# Mutating a minibinder against a Jannaschia Hint domain protein

The target was a Hedgehog/Intein (Hint) domain-containing protein from Jannaschia.

Target sequence: MPLSEIKIDDEVFVSEGTVGVGAVRQVTPRELTIYIEGYGDIAIGPDHIASAHDGKVVVKPETLPGAIQAHLEHVHDGEYRRPSDT

Starting minibinder sequence: SREELKRRLVERGVGAAKEYANVVKDPNSSEAEKEYWSNRVVDALREAAENGFSKEEFLAFRRKLSENAGSAFRYVLRAFRKYREEQEELARQ

Computed backbone of the complex, before any changes:
């Protein structure tokens, strides 16, 4: 899909209806740089993007490197203090 | 009770998210007004992050804030991310 609809700061999701996992950092004609919470920046191309609209970008998580897929299981863990952490 | 405090926090955050969406859409709103309501949403999210929400509770709260703030919520998240980065840096010192 074309990247022209995607803007810096658009929220990044692994599926529709879930909590976002990151943000767009840079857009070029051929690829995005996205920030993944707690991981860092990665570059992805159109083949890794399922949809983009309304300030949201949904990626295809199964197409991402395995280390990133494993990190996504814990992506939100640093956003809040669990009852057990208090 | 702790559950009542959580409910009050959620209600306050959702209200702030609605106000934020309103001021963002209003061409007559000042930048100070937008910053005020953005900060109210950020503060609610930070408070939830620090007050013993379960994963399900916290993520549900984030979803409610996103729904009520609309696409402008991405700017609240940018500010919240800066907060977390500062906390992480302090923990390393």
């Amino acid at each position: 899909m074309p990247l022209s609809e995607i803007k810096i700061d658009d929220e990044v999701f692994v599926s529709e209806g879930t909590v976002g996992v990151g943000a767009v950092r840079q857009v070029t004609p051929r690829e995005l740089t996205i920030y993944i919470e707690g991981y860092g920046d990665i570059a992805i191309g159109p083949d890794h993007i399922a949809s983009a609209h309304d300030g949201k970008v949904v990626v295809k998580p199964e197409t991402l490197p395995g280390a990133i897929q494993a990190h996504l299981e814990h992506v939100h863990d640093g956003e809040y203090r669990r009852p057990s952490d208090t | 009770s702790r559950e009542e405090l959580k409910r009050r926090l959620v209600e306050r955050g959702v209200g702030a998210a609605k106000e934020y969406a309103n001021v963002v859409k209003d061409p007559n709103s000042s930048e100070a007004e937008k910053e005020y309501w953005s900060n109210r949403v950020v503060d609610a999210l930070r408070e939830a992050a620090e007050n013993g929400f379960s994963k399900e509770e916290f993520l549900a709260f984030r979803r409610k804030l996103s729904e009520n703030a609309g696409s402008a919520f991405r700017y609240v998240l940018r500010a919240f991310r800066k907060y977390r980065e500062e906390q992480e840096e302090l923990a390393r010192q």

All structures and binding outcomes described here were computed rather than measured.

## 1. L77V

The L77V mutant was predicted to bind far worse than the starting design. Leu77, in the binder's fourth helix, had rested against target Glu11, and with valine no reliable binding pose emerged. A shorter side chain less suited to helices may have weakened that packing. The starting sequence remained the working design.

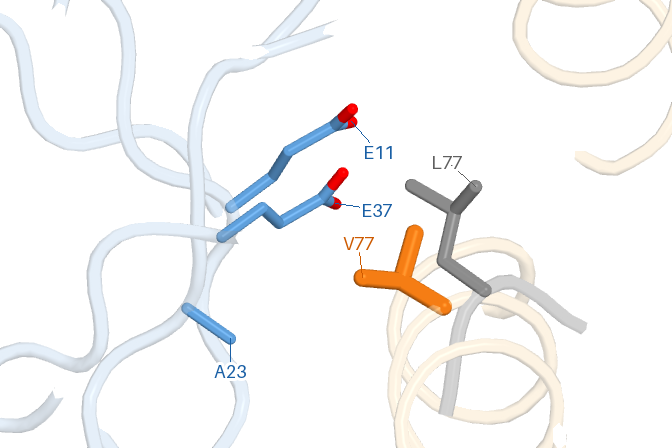
L77V beside target Glu11, Ala23 and Glu37, with the old side chain in gray, the new one in orange and target residues in blue. Here and below, any dashes link polar atoms that lie close in one sampled model; the text counts only contacts that most of the models share.

## 2. Q87R

With Q87R, the binder was predicted to bind better. Gln87, in helix 4, had made no consistent contact, whereas arginine formed a hydrogen bond to the backbone of target Gly78. Its longer reach and positive charge plausibly suited this acidic stretch of the target. This mutant became the working design.

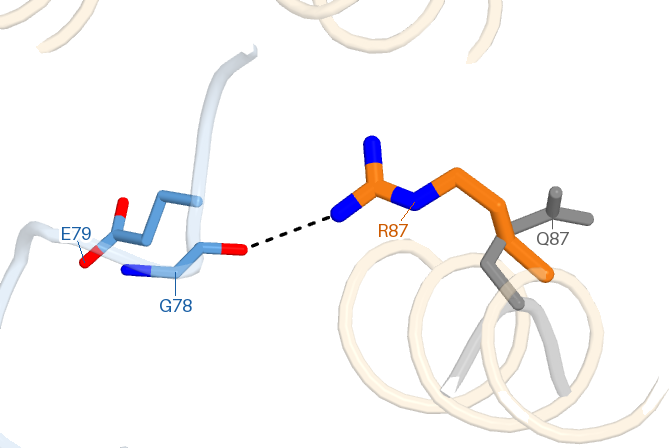
Q87R with target Gly78 and Glu79.

## 3. F80K

F80K made predicted binding much worse and was discarded. The ring of binder Phe80, in helix 4, had lain against target Glu79, but the lysine mutant could not be placed with confidence. Although lysine might seem a natural partner for glutamate, the position probably needed a broad aromatic surface more than an opposite charge.

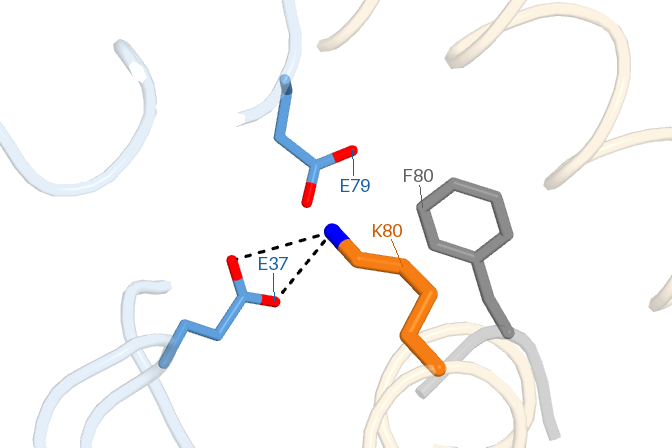
F80K near target Glu37 and Glu79.

## 4. A49K and K55E

Together, A49K and K55E were predicted to bind far worse than the working design. Binder Ala49, in helix 2, had touched target Tyr80 and shared a backbone hydrogen bond with target Arg81, while Lys55, in helix 3, had met the same tyrosine. No dependable pose remained. Crowding at position 49 or an added negative charge near an acidic surface could have been responsible, and neither mutation was kept.

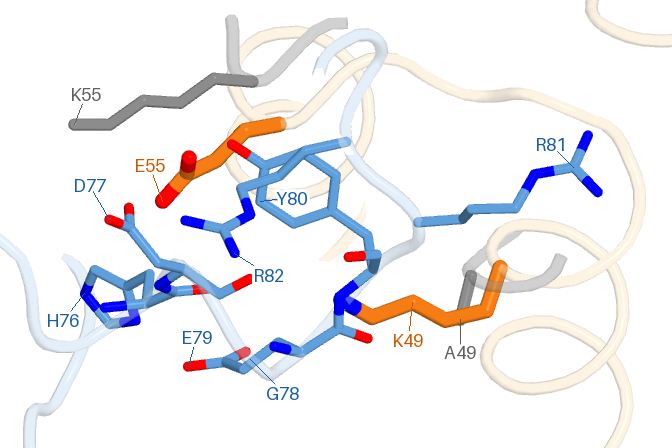
A49K and K55E overlaid on the earlier pose, with target residues His76 through Arg82.

## 5. A49K

A49K alone was also predicted to bind much worse and was dropped. Even with binder Lys55 intact, the complex had no convincing arrangement, so this mutation was damaging by itself. Alanine's small size probably let the binder backbone approach target Arg81 closely enough to hydrogen-bond, leaving little room for lysine.

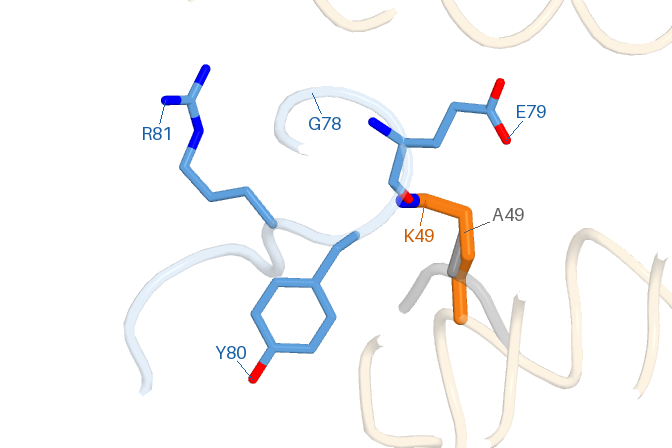
A49K beside target Gly78, Glu79, Tyr80 and Arg81.

## 6. K55W and F58W

The mutant carrying K55W and F58W was predicted to bind far worse, so the working design stood. In helix 3, Lys55 and Phe58 had both contacted target Tyr80, and Phe58 had also met target Glu79. The tryptophans left the pose uncertain, perhaps by overfilling this patch, though their separate effects were unknown.

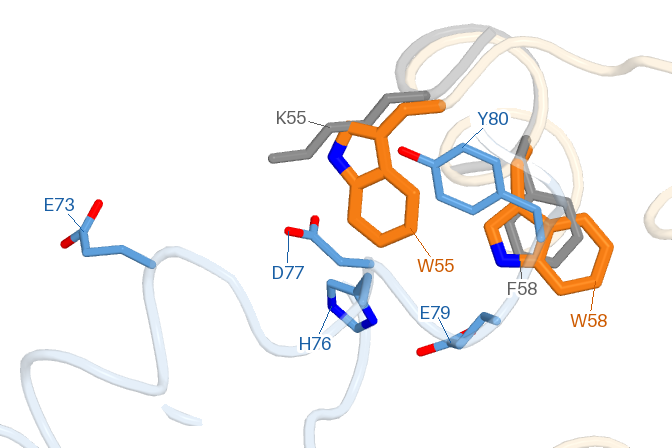
K55W and F58W overlaid on the earlier pose, near target Glu73, Glu79 and Tyr80.

## 7. G52A and R81E

Combining G52A with R81E sharply worsened predicted binding, and the pair was rejected. Gly52, in a binder loop, had only grazed target Arg81. The binder's own Arg81, in helix 4, had leaned on target Tyr35 and formed a salt bridge with Glu37, despite lying near the positive target Arg25.

The mutant had no reliable pose. Glutamate might have suited Arg25, but would be expected to repel Glu37. Alanine could also have strained the loop.

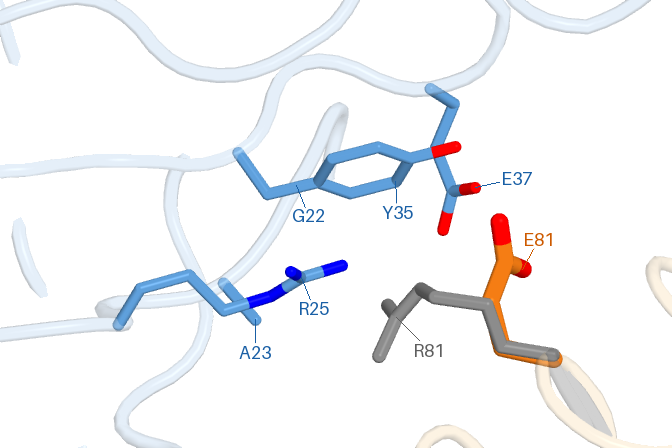
R81E overlaid on the earlier pose, with target Arg25, Tyr35 and Glu37.

## 8. S71L and R84A

For S71L with R84A, both in helix 4, the prediction was much worse binding. Binder Ser71 had merely brushed target Asp54, whereas Arg84 had made a salt bridge with target Glu37, a hydrogen bond to the Gly78 backbone and contact with Glu79. Alanine could not supply those polar interactions, which may explain why no clear pose emerged, although the bulkier leucine could have contributed. Both mutations were left behind.

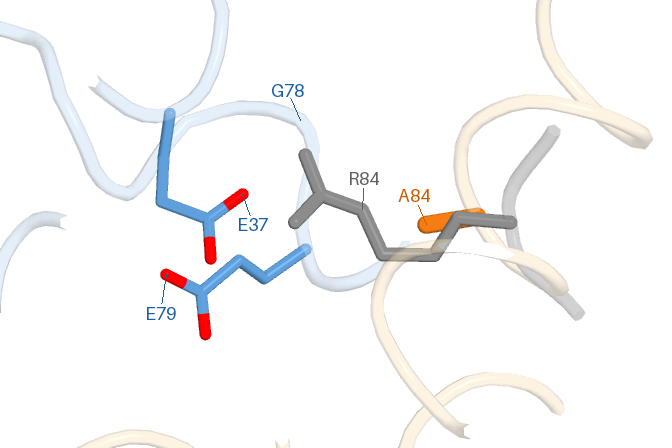
R84A overlaid on the earlier pose, with target Glu37, Gly78 and Glu79.

## 9. K55W and R62N

K55W paired with R62N was predicted to bind far worse and was set aside. From helix 3, Arg62 had formed salt bridges with target Glu11 and Glu79, touched Val19 and hydrogen-bonded to the Gly20 backbone. Short, neutral asparagine was unlikely to span that site. Because binder Lys55 was also replaced beside target Tyr80, the loss of a trustworthy pose could not be assigned to either mutation.

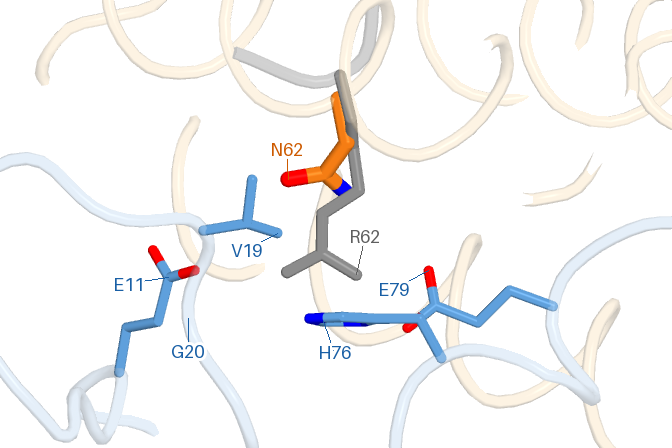
R62N overlaid on the earlier pose, among target Glu11, Val19, Gly20 and Glu79.

## 10. K55I and R84N

With K55I and R84N, predicted binding fell far below that of the working design, which was retained. No well-defined complex was found. Asparagine probably lacked the reach and charge that had linked binder Arg84 to target Glu37, while branched isoleucine may have fitted against target Tyr80 less well than lysine. Each mutation also removed a positive charge facing an acidic target.

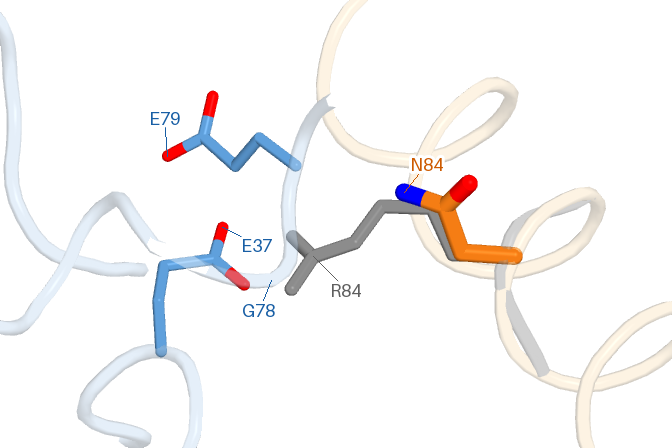
R84N overlaid on the earlier pose, beside target Glu37, Gly78 and Glu79.

## 11. K55S and F58Y

The K55S and F58Y mutant was predicted to bind much worse and was not carried forward. Both original residues had contacted target Tyr80, and their replacements gave no secure pose. Tyrosine preserved the ring at binder position 58, whereas serine gave up lysine's length and charge. That made K55S the more drastic change chemically, but this mutant could not separate the two.

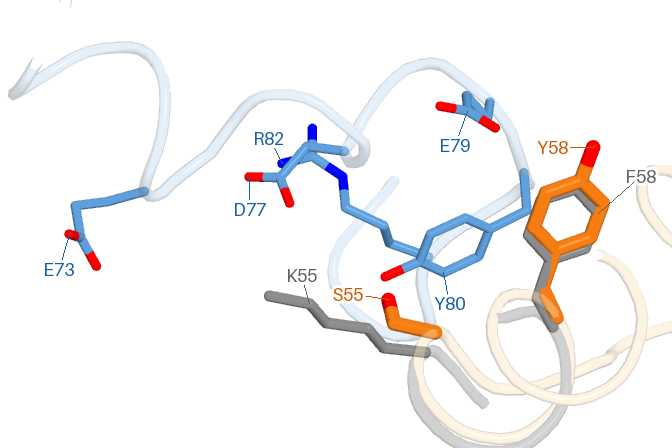
F58Y and K55S overlaid on the earlier pose, near target Glu73, Glu79 and Tyr80.

## 12. F58Y and F80Y

The F58Y and F80Y mutant was predicted to bind far better and became the working design, with Q87R retained. Binder Tyr58 kept its ring against target Glu79 and Tyr80 and added a hydrogen bond to Glu79. At binder position 80, packing against Glu79 gave way to a hydrogen bond with its backbone. The new hydroxyls probably helped secure this glutamate from helices 3 and 4, though neither was tested alone.

Elsewhere, binder Lys55 gained a hydrogen bond to the backbone of target Glu73, while Arg62 and Arg87 lost theirs to target Gly20 and Gly78. The tolerance of Tyr58 here suggested that K55S had been the previous mutant's problem.

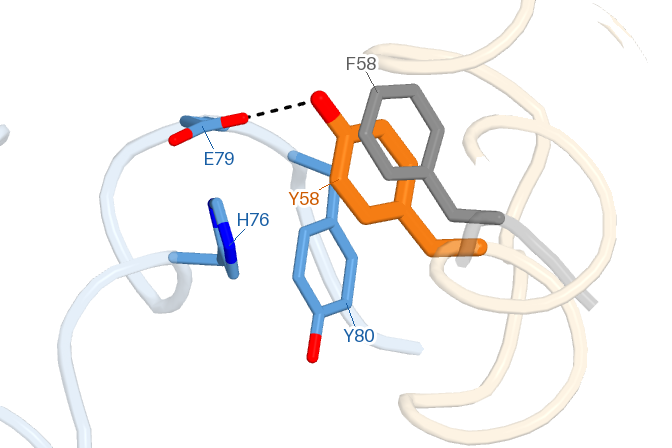
F58Y with target His76, Glu79 and Tyr80.

## 13. F73Y

F73Y left predicted binding about the same and was not adopted. Either ring at this helix 4 position only skimmed target Glu11, so the added hydroxyl apparently found no useful partner. Binder Glu85 gained a salt bridge with target Arg25, and binder Arg74 lost its packing against target Asp10, with no clear net effect.

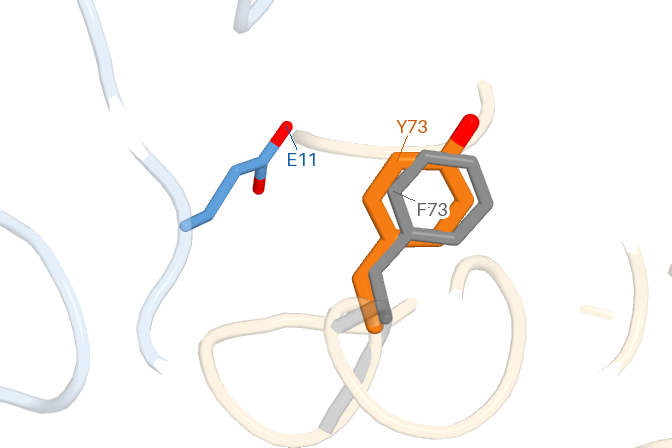
F73Y beside target Glu11.

## 14. R84Y

After R84Y, the binder was predicted to bind far worse, so arginine stayed. In the working design, Arg84 had rested against target Glu79. Tyrosine kept that contact and added a hydrogen bond to target Glu37. Binder Arg62, Glu85 and Arg87 gained hydrogen bonds too, while Lys55 lost its bond to target Glu73. The contacts did not readily explain so large a decline, although losing a positive charge among acidic residues may have mattered.

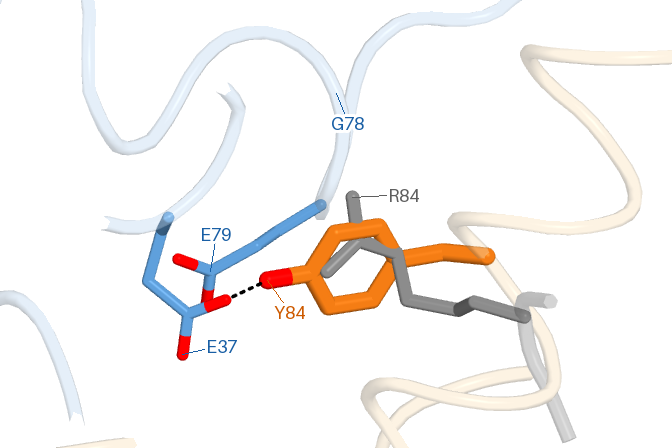
R84Y with target Glu37, Gly78 and Glu79.

## 15. R63Y and L77Y

R63Y with L77Y gave much worse predicted binding, and neither was kept. In helix 3, position 63 traded contact with target Val19 for Gly17 and Thr18. Position 77 left target Glu11 for Gly22 and Glu37, hydrogen-bonding to the latter. Binder Lys55 exchanged its bond to target Glu73 for a salt bridge with Asp77, and binder Arg62 regained its bond to target Gly20. The bulky rings may have shifted the interface into a poorer fit despite these new contacts.

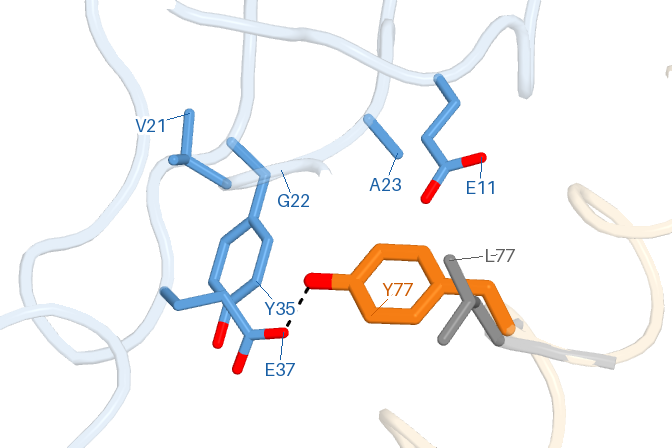
L77Y among target Glu11, Gly22, Tyr35 and Glu37.

## 16. K55E and Y58F

Introducing K55E and Y58F produced a mutant predicted to bind far worse, leaving the working design unchanged. Its position on the target was uncertain. A glutamate side chain could not donate Lys55's hydrogen bond to the backbone of target Glu73, and phenylalanine lacked the hydroxyl that had bonded to target Glu79. Either loss could have contributed.

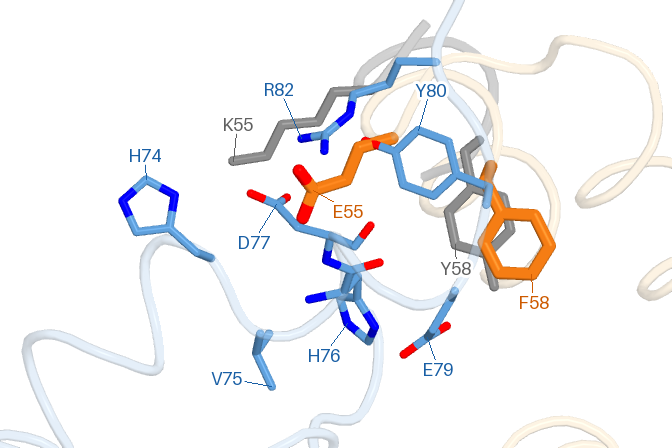
Y58F and K55E overlaid on the earlier pose, near target His76, Asp77, Glu79 and Tyr80.

## 17. L59P and Y80F

L59P together with Y80F was predicted to bind much worse and was discarded. Binder Leu59 had nestled against target Val19 and His76, and binder Tyr80 had bonded to the backbone of target Glu79. No credible pose survived. Proline may have distorted helix 3, since it lacks the backbone hydrogen a helix needs, but the missing hydroxyl at position 80 was another possible cause.

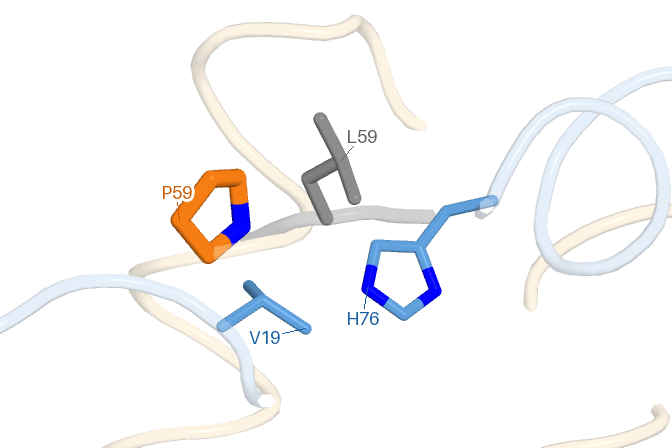
L59P with target Val19 and His76.

## 18. E50K and Y58F

When E50K accompanied Y58F, predicted binding was far worse, and both were dropped. Glu50, in helix 2, had made no lasting contact, and lysine only just reached target Arg82. Phe58 still lay against target Glu79 and Tyr80 but lost the hydrogen bond to Glu79.

Binder Ala49 and Lys55 also lost their bonds to the target backbone. New contacts from binder Lys55, Arg62 and Tyr75 to target Asp77, Gly20 and Asp9, respectively, evidently did not compensate. The result was consistent with a role for the Tyr58 hydroxyl, without excluding harm from E50K.

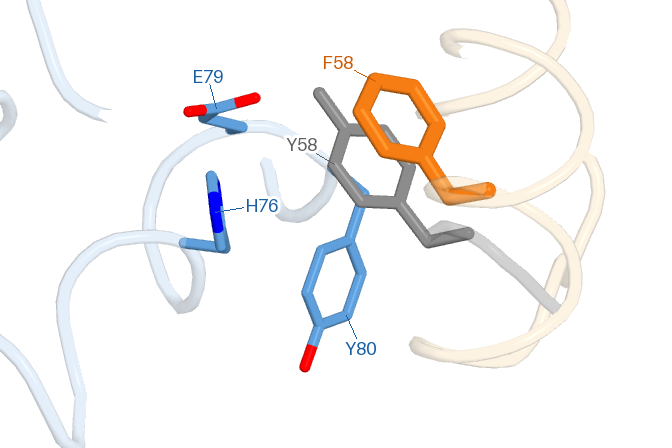
Y58F beside target His76, Glu79 and Tyr80.

## 19. A49L and K55V

The A49L and K55V mutant was predicted to bind much worse and was rejected. It could not be positioned reliably. Leucine, like lysine before it, may have crowded the close approach of binder position 49 to target Tyr80 and Arg81. Valine, meanwhile, had no side-chain donor to replace Lys55's hydrogen bond to target Glu73.

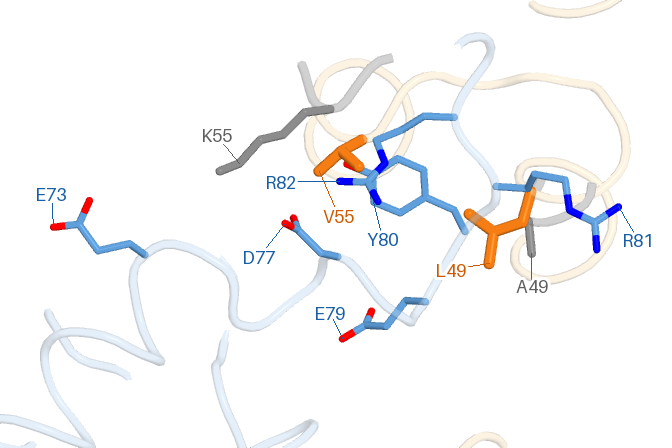
A49L and K55V overlaid on the earlier pose, with target Glu73, Tyr80 and Arg81.

## The resulting design and what the target favored

The best design was mutant 12, which carried F58Y, F80Y and Q87R. It was predicted to bind far better than the starting design, with a confidently modelled interface.

Final sequence: SREELKRRLVERGVGAAKEYANVVKDPNSSEAEKEYWSNRVVDALREAAENGFSKEEYLAFRRKLSENAGSAFRYVLRAYRKYREEREELARQ

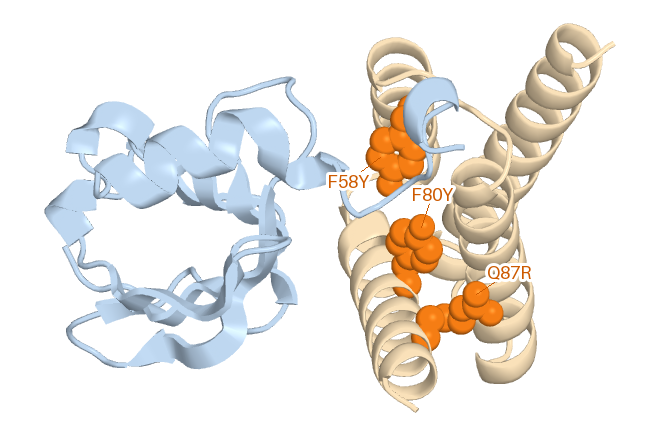
The final complex, with the target in pale blue, the binder in pale orange and the side chains changed from the start as orange spheres.

The predictions favored tyrosines at binder positions 58 and 80, where the pair offered aromatic rings and hydrogen bonds to target Glu79. The same substitution at position 73, which scarcely met the target, brought no benefit.

Around the tyrosines, the models favored long, positive side chains. Binder Arg62, Arg74, Arg78 and Arg81 formed salt bridges with target Glu79, Asp10, Asp9 and Glu37, respectively, although Arg74 and Arg78 were never varied. Arginine was also preferred to tyrosine at position 84 and to glutamine at 87, even though the Arg87 hydrogen bond did not persist. Binder Lys55 bonded to the backbone of target Glu73, and every mutant that replaced it fared far worse, though always with a second mutation present.

Close packing appeared to call for a small alanine at binder position 49, beside target Tyr80 and Arg81, and for leucines at 59, against target Val19 and His76, and at 77, against target Glu11. The predictions argued against enlarging Ala49, shortening Leu77 or putting lysine at position 80. Less directly, the paired mutations argued against removing positive charges from the interface or placing tryptophan or proline in helix 3. Extra contacts alone did not guarantee better predicted binding.